Student: Which surface of the target does this nanobody cover? The target is a bacterial sugar ABC transporter permease, possibly just one domain of it.

Target sequence: MANTSNVKLTIAFTDLDWDDEERETEAQRLLAEMFELDEVENVYRPLDPHPPEGNKALGGFLVGLLTAEVSAGNAKKLCGFLGDRLSGKSIELEVEANGRKLKVKANSREELAAAVEAAQKFVTG

Starting nanobody: QVQLQESGGGLVAAGGSLRLSCAASGNISGIYLMGWYRQAPGKERELVASISKGGRTVYADSVKGRFTISRDNAKNTVYLAMASLKPEDTAVYYCAATDLSYLVKSIKSPEAWQYWGQGTQVTVSS

The predicted pose of the binder on its target:
Amino acid sequence: MANTSNVKLTIAFTDLDWDDEERETEAQRLLAEMFELDEVENVYRPLDPHPPEGNKALGGFLVGLLTAEVSAGNAKKLCGFLGDRLSGKSIELEVEANGRKLKVKANSREELAAAVEAAQKFVTG
Amino acid sequence: QVQLQESGGGLVAAGGSLRLSCAASGNISGIYLMGWYRQAPGKERELVASISKGGRTVYADSVKGRFTISRDNAKNTVYLAMASLKPEDTAVYYCAATDLSYLVKSIKSPEAWQYWGQGTQVTVSS
């Protein structure tokens, strides 16, 4: 199955047990790990256009968020990777393609895969 | 506080080969990603190839299969082996580097890169 459109995934940690430093540290770890994956076309830290004063994030980055661009065919593999890294943690994903966006939440690997697949189908259809 | 020095440019006949080098010096401990851009007269800079500290490479479609980027982390040097050169490869080639922690845009955007070399001219004659 050949897909020519990239899908943008914005990943946020929503786990109540983490403070902003923990979220930011994990975002940095995932950024480096995801950058090495062949399945990921691009990954970066989104900027906060209105950064709060006293924010510990560097240069006004949105704390604990990162954005990945993947081919539609690779989105499922990325969900597996995320599930392995984020097991037991609540995450929120925003899936974007073709000017459409959908936010999804997941609390398990299986829930994440189903949510991303459904969101990907919605934004690409 | 990071200096990038390119070398290896020049004039070459179509179908020929060149190898560019870019040595990084200064406070280089944070550098994760290195790469090459090129700019032909009247055109915007475009990403040619990049290589991460982990060894992952990305290539522009126009050079895929003809150019190879490599990196010697011990020497803090990145190389671009260019084969099967075409006149449309004529450009100033710039080395670039960045810390991944400050990457706020796609690596195809020049604004994603913190440090730049002065450029080396590659001219491919028909």

Tutor: The patch of interest spans a helical face with E24, Q28, L31, A32, F35 and E36, strand residues K8, N42, V43, Y44 and E69, and loop residues L37, D38, R45 and F61. Numbering runs sequentially along each chain, with no antibody scheme. Every structure and binding verdict here is computed, not measured.

Student: How does binding shift, if at all, with K105→R in the nanobody's CDR3?

Tutor: It doesn't shift appreciably in the prediction. The swap keeps a positive charge, and neither version settles into a reliable pose, so there are no contacts to compare. The starting sequence remains the working design.

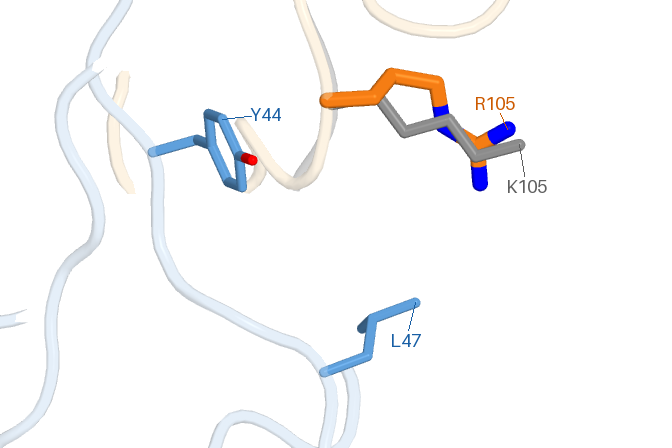
K105→R near target Y44 and L47, with the old side chain gray, the new one orange and target residues blue. Throughout, dashed lines are the polar contacts of just the one model drawn; the description keeps to bonds found in a majority of the models.

Student: Does R56→Y/L103→N, in CDR2 and CDR3, push affinity up or down?

Tutor: Down, by prediction, so both swaps are dropped. One removes a charge and the other makes a greasy side chain polar, but with the pose uncertain before and after, contacts can't explain the loss.

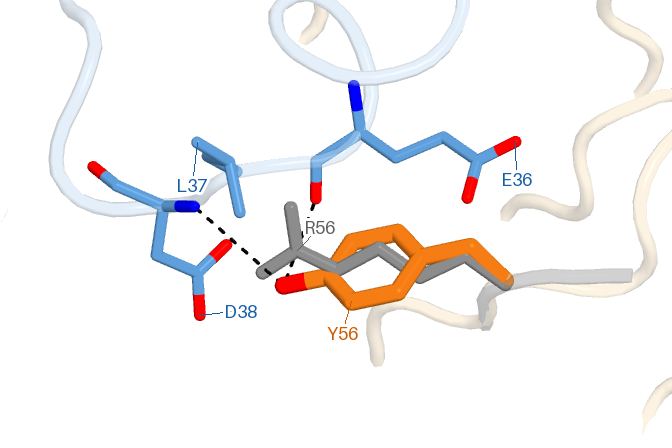
R56→Y beside target E36, L37 and D38, with the old binder laid onto the new pose.

Student: After Y32→T/S106→L, in CDR1 and CDR3, how does the binder compare with the working design?

Tutor: It is predicted to bind worse. CDR1 gives up an aromatic ring and CDR3 gains a hydrophobic group. There is still no dependable pose to show which matters, and neither is kept.

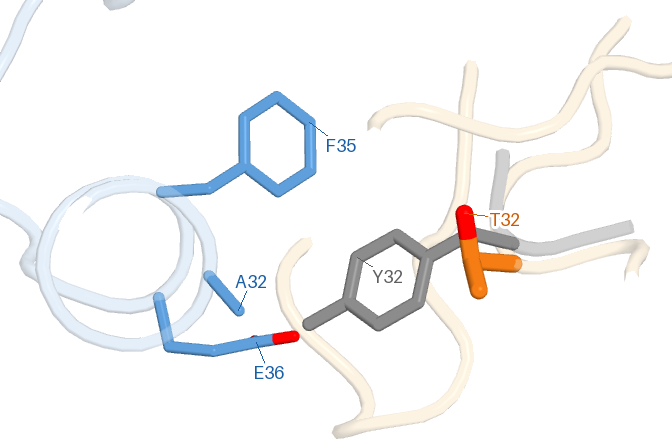
Y32→T with target A32, F35 and E36.

Student: Does Y32→F/V104→P improve binding?

Tutor: Yes, in the prediction, and a well-defined pose appears. The binder's F32 rests against A32 and F35 on the target's helix, while its P104, in CDR3, lies against target F61. Shedding the tyrosine hydroxyl may suit that nonpolar patch, and proline may stiffen the loop, though the credit can't be divided. This becomes the working design.

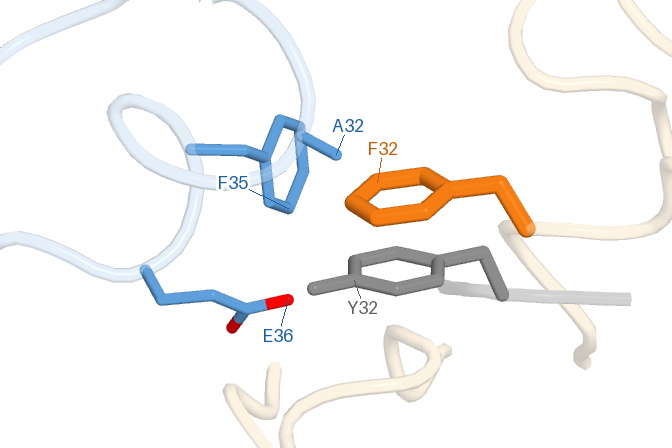
Y32→F with target A32, F35 and E36.

Student: How is binding affected by Y102→R in CDR3?

Tutor: Positively, as modelled, so R102 is carried forward. The tyrosine sits against target L58 and F61. Arginine keeps the F61 contact and hydrogen-bonds to the backbone of L58, so its long stem and polar tip plausibly suit a loop offering both a ring and exposed backbone. Elsewhere, the binder's R56 moves against target E36 and loses a hydrogen bond to the V40 backbone, while P104 eases away from F61.

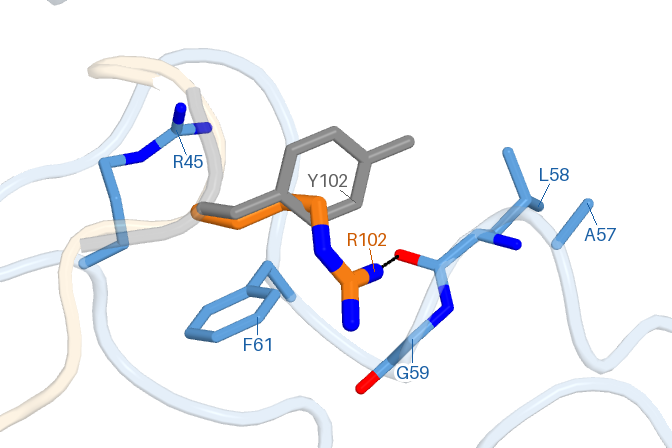
Y102→R with target R45, A57, L58, G59 and F61.

Student: Which way does binding shift with S52→T/P104→S?

Tutor: Sharply downward in the prediction, and the working design stands. S52, in CDR2, touches target F35 and hydrogen-bonds to E36, whereas P104 only grazes Y44 and F61. With both swapped, the pose becomes unreliable. Proline may matter more for loop shape than for contact, but threonine's extra methyl could also contribute.

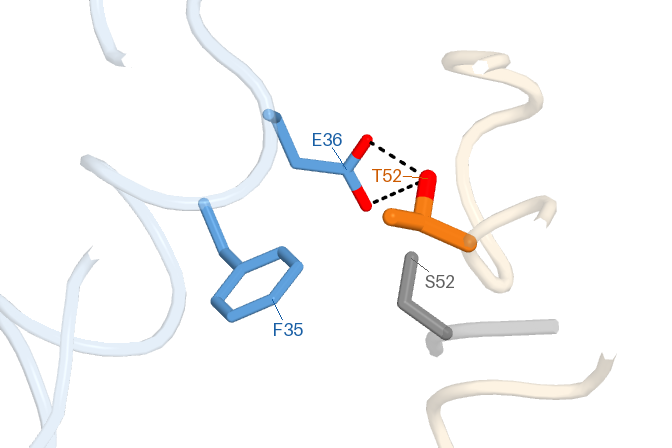
S52→T with target F35 and E36.

Student: Would G54→H in CDR2 raise or lower affinity?

Tutor: It lowers predicted affinity a great deal and is discarded. The glycine's backbone hydrogen-bonds to target E36, and with histidine there is no trustworthy pose. My inference is that this turn needs glycine's small size or backbone freedom to approach the glutamate.

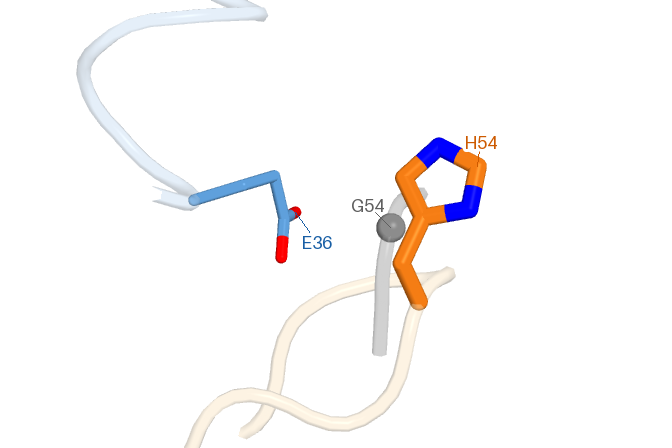
G54→H with target E36.

Student: With S101→V in CDR3, how does the binder compare?

Tutor: It is expected to bind worse, so serine stays. S101 makes a backbone hydrogen bond to target R45. Valine loses it and merely brushes E24, Q28, R45 and F61, although the binder's R102 gains contact with L58. A branched, greasy side chain may fit these largely polar surroundings poorly.

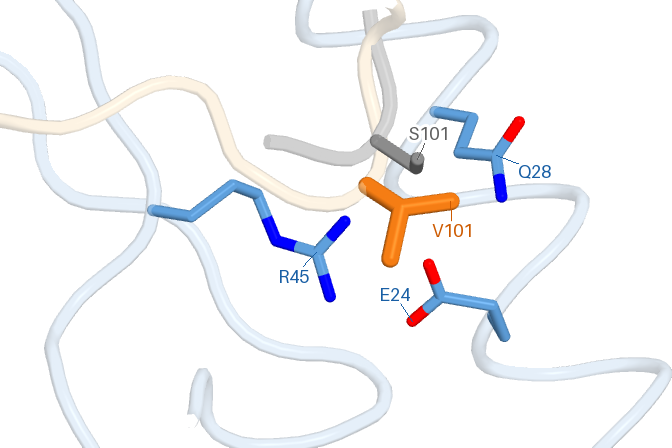
S101→V with target E24, Q28 and R45.

Student: Does T98→I/W113→Y, both in CDR3, improve binding?

Tutor: Yes, by prediction, and both join the working design. Neither position touches the target consistently, before or after. The visible change is at the binder's R56, which gains a salt bridge with target D38 and gives up a hydrogen bond to the F35 backbone. The swaps may act indirectly through loop shape, but their own contacts don't explain the gain.

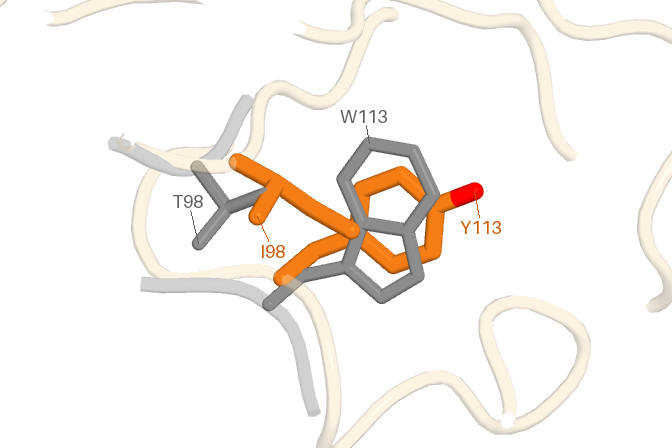
T98→I/W113→Y, with no target residue close enough to be drawn.

Student: What does S101→D/P104→I do to binding?

Tutor: Predicted binding drops steeply, and both are rejected. With no credible pose, serine's backbone bond to target R45 and proline's light touch on Y44 and F61 can no longer be traced. Aspartate could be repelled by target E24, or the loop could miss proline's rigidity. The pair doesn't separate these explanations.

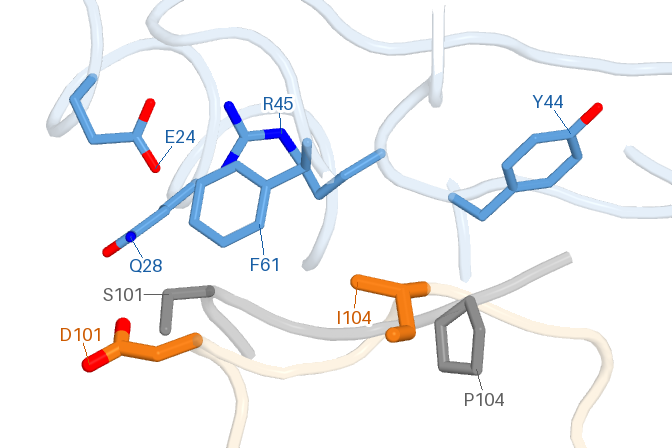
S101→D/P104→I with target E24, Q28, Y44, R45 and F61.

Student: Can you tell me how binding shifts with S52→T/G54→A?

Tutor: Downward in the model, so the working design is unchanged. T52 keeps serine's contact with target F35 and its hydrogen bond to E36, but A54 only leans on E36, without glycine's backbone bond. The binder's L33 and R56 come away from F35, and R56 loses a hydrogen bond to the L37 backbone, though L100 gains a backbone bond to R45. The added bulk seems to unseat CDR2, with position 54 the likelier, but unproven, cause.

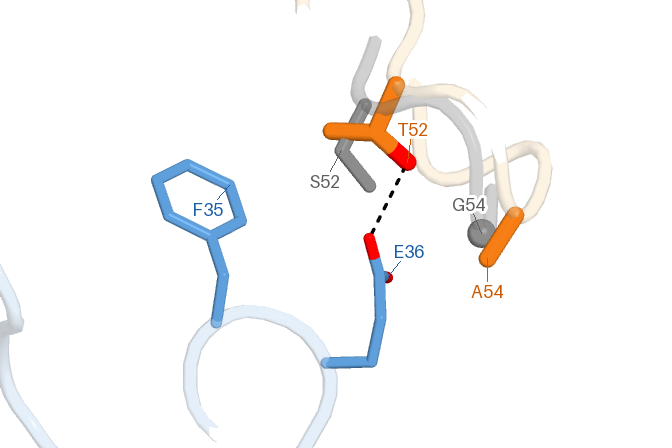
S52→T/G54→A with target F35 and E36.

Student: Does F32→Y/L100→P move affinity up or down?

Tutor: Far down, as computed, and neither is kept. F32 covers target A32 and F35, and L100, in CDR3, covers Q28, L31 and A32. The variant has no convincing pose. Both swaps could disturb packing on the helix, one by restoring a hydroxyl, the other by shortening the side chain and constraining the backbone.

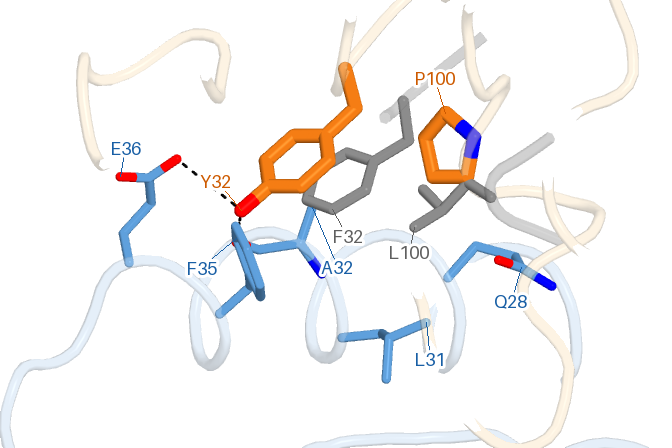
F32→Y/L100→P with target Q28, L31, A32, F35 and E36.

Student: How does G54→A/S101→Y compare with the working design?

Tutor: It is predicted to bind much worse and is set aside. A54 again touches target E36 without the backbone bond, and Y101 lies against Q28 instead of bonding to R45. The binder's R56 trades packing on F35 for a hydrogen bond to that residue's backbone. The new contacts apparently don't make up for the lost ones, though neither swap is isolated.

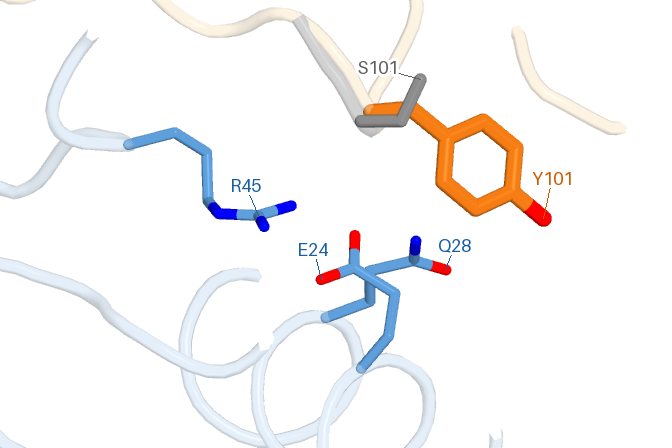
S101→Y with target E24, Q28 and R45.

Student: Does L100→I/S101→R improve binding?

Tutor: Yes, according to the prediction, and this becomes the working design. I100 keeps leucine's contacts with target Q28 and L31, lets go of A32, and makes a backbone hydrogen bond to R45. Position 101 loses its own bond to R45, and the arginine only skims E24, Q28, R45 and F61. The binder's L103 also gains packing on Y44.

Valine loses that same bond and fares worse, so the bond alone can't decide the outcome. Arginine may suit the nearby acidic E24, though no salt bridge appears, or isoleucine may seat the loop better.

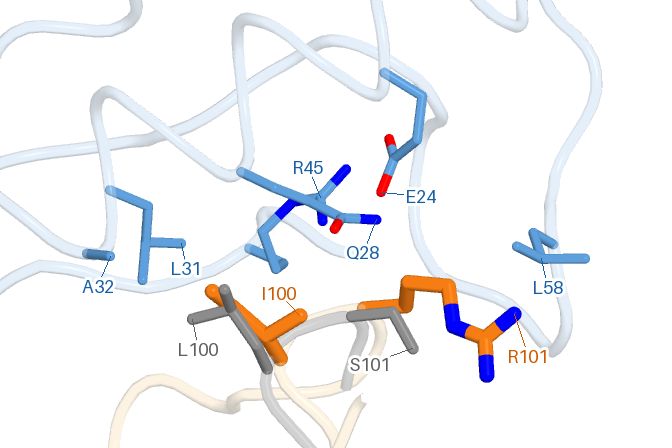
L100→I/S101→R with target E24, Q28, L31, A32, R45 and L58.

Student: How is binding affected by R56→Q/R102→F?

Tutor: Very negatively, in the prediction, so both arginines stay. R56 lies against target F35 and E36, hydrogen-bonds with E36 and forms the salt bridge with D38, while R102 rests on F61. Without them the pose is uncertain. Glutamine can't form that salt bridge, a plausible cause, but phenylalanine may share the blame, since tyrosine at 102 also trails arginine.

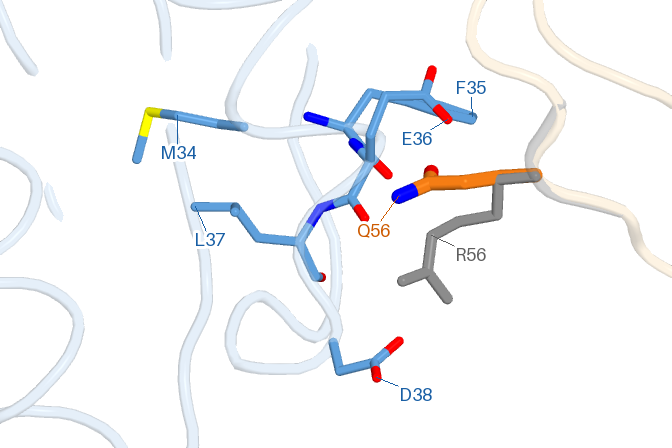
R56→Q with target M34, F35, E36, L37 and D38, the variant laid onto the earlier design's pose.

Student: Which design comes out best overall?

Tutor: The one carrying Y32→F/T98→I/L100→I/S101→R/Y102→R/V104→P/W113→Y. It is predicted to bind far better than the start, with a confidently modelled interface.

Its sequence: QVQLQESGGGLVAAGGSLRLSCAASGNISGIFLMGWYRQAPGKERELVASISKGGRTVYADSVKGRFTISRDNAKNTVYLAMASLKPEDTAVYYCAAIDIRRLPKSIKSPEAYQYWGQGTQVTVSS

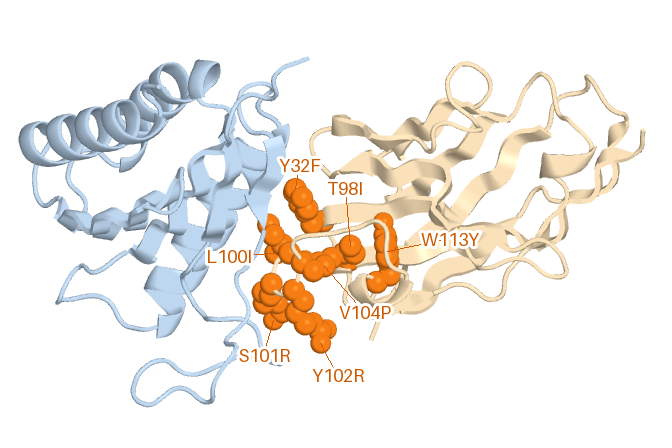
The whole final complex, with the target pale blue, the binder pale orange and side chains that differ from the start as orange spheres.

Student: So what does this target want from a binder?

Tutor: The predictions favor nonpolar cover for its helix: the binder's F32 on A32 and F35, L33 on F35, and I100 on Q28 and L31. At the helix's acidic end they favor a compact CDR2, with S52 and G54 hydrogen-bonding to target E36 and R56 reaching D38.

In CDR3, the favored design sets R102 and P104 against target F61, and a hydrophobic L103 against L31, F35 and Y44. The backbones of I100 and L103 bond to target R45. The binder's K105 lies on Y44, bonds through its backbone to N42 and pairs with E69, despite the like charge of target K8 nearby. R101, I98 and Y113 come with predicted gains but make little or no direct contact.

The predictions argue against enlarging the binder's G54, putting valine at 101 or returning to tyrosine at 102. On evidence from paired swaps only, they also disfavor losing R56 or P104, tyrosine or threonine at 32, threonine at 52, proline at 100, and aspartate or tyrosine at 101.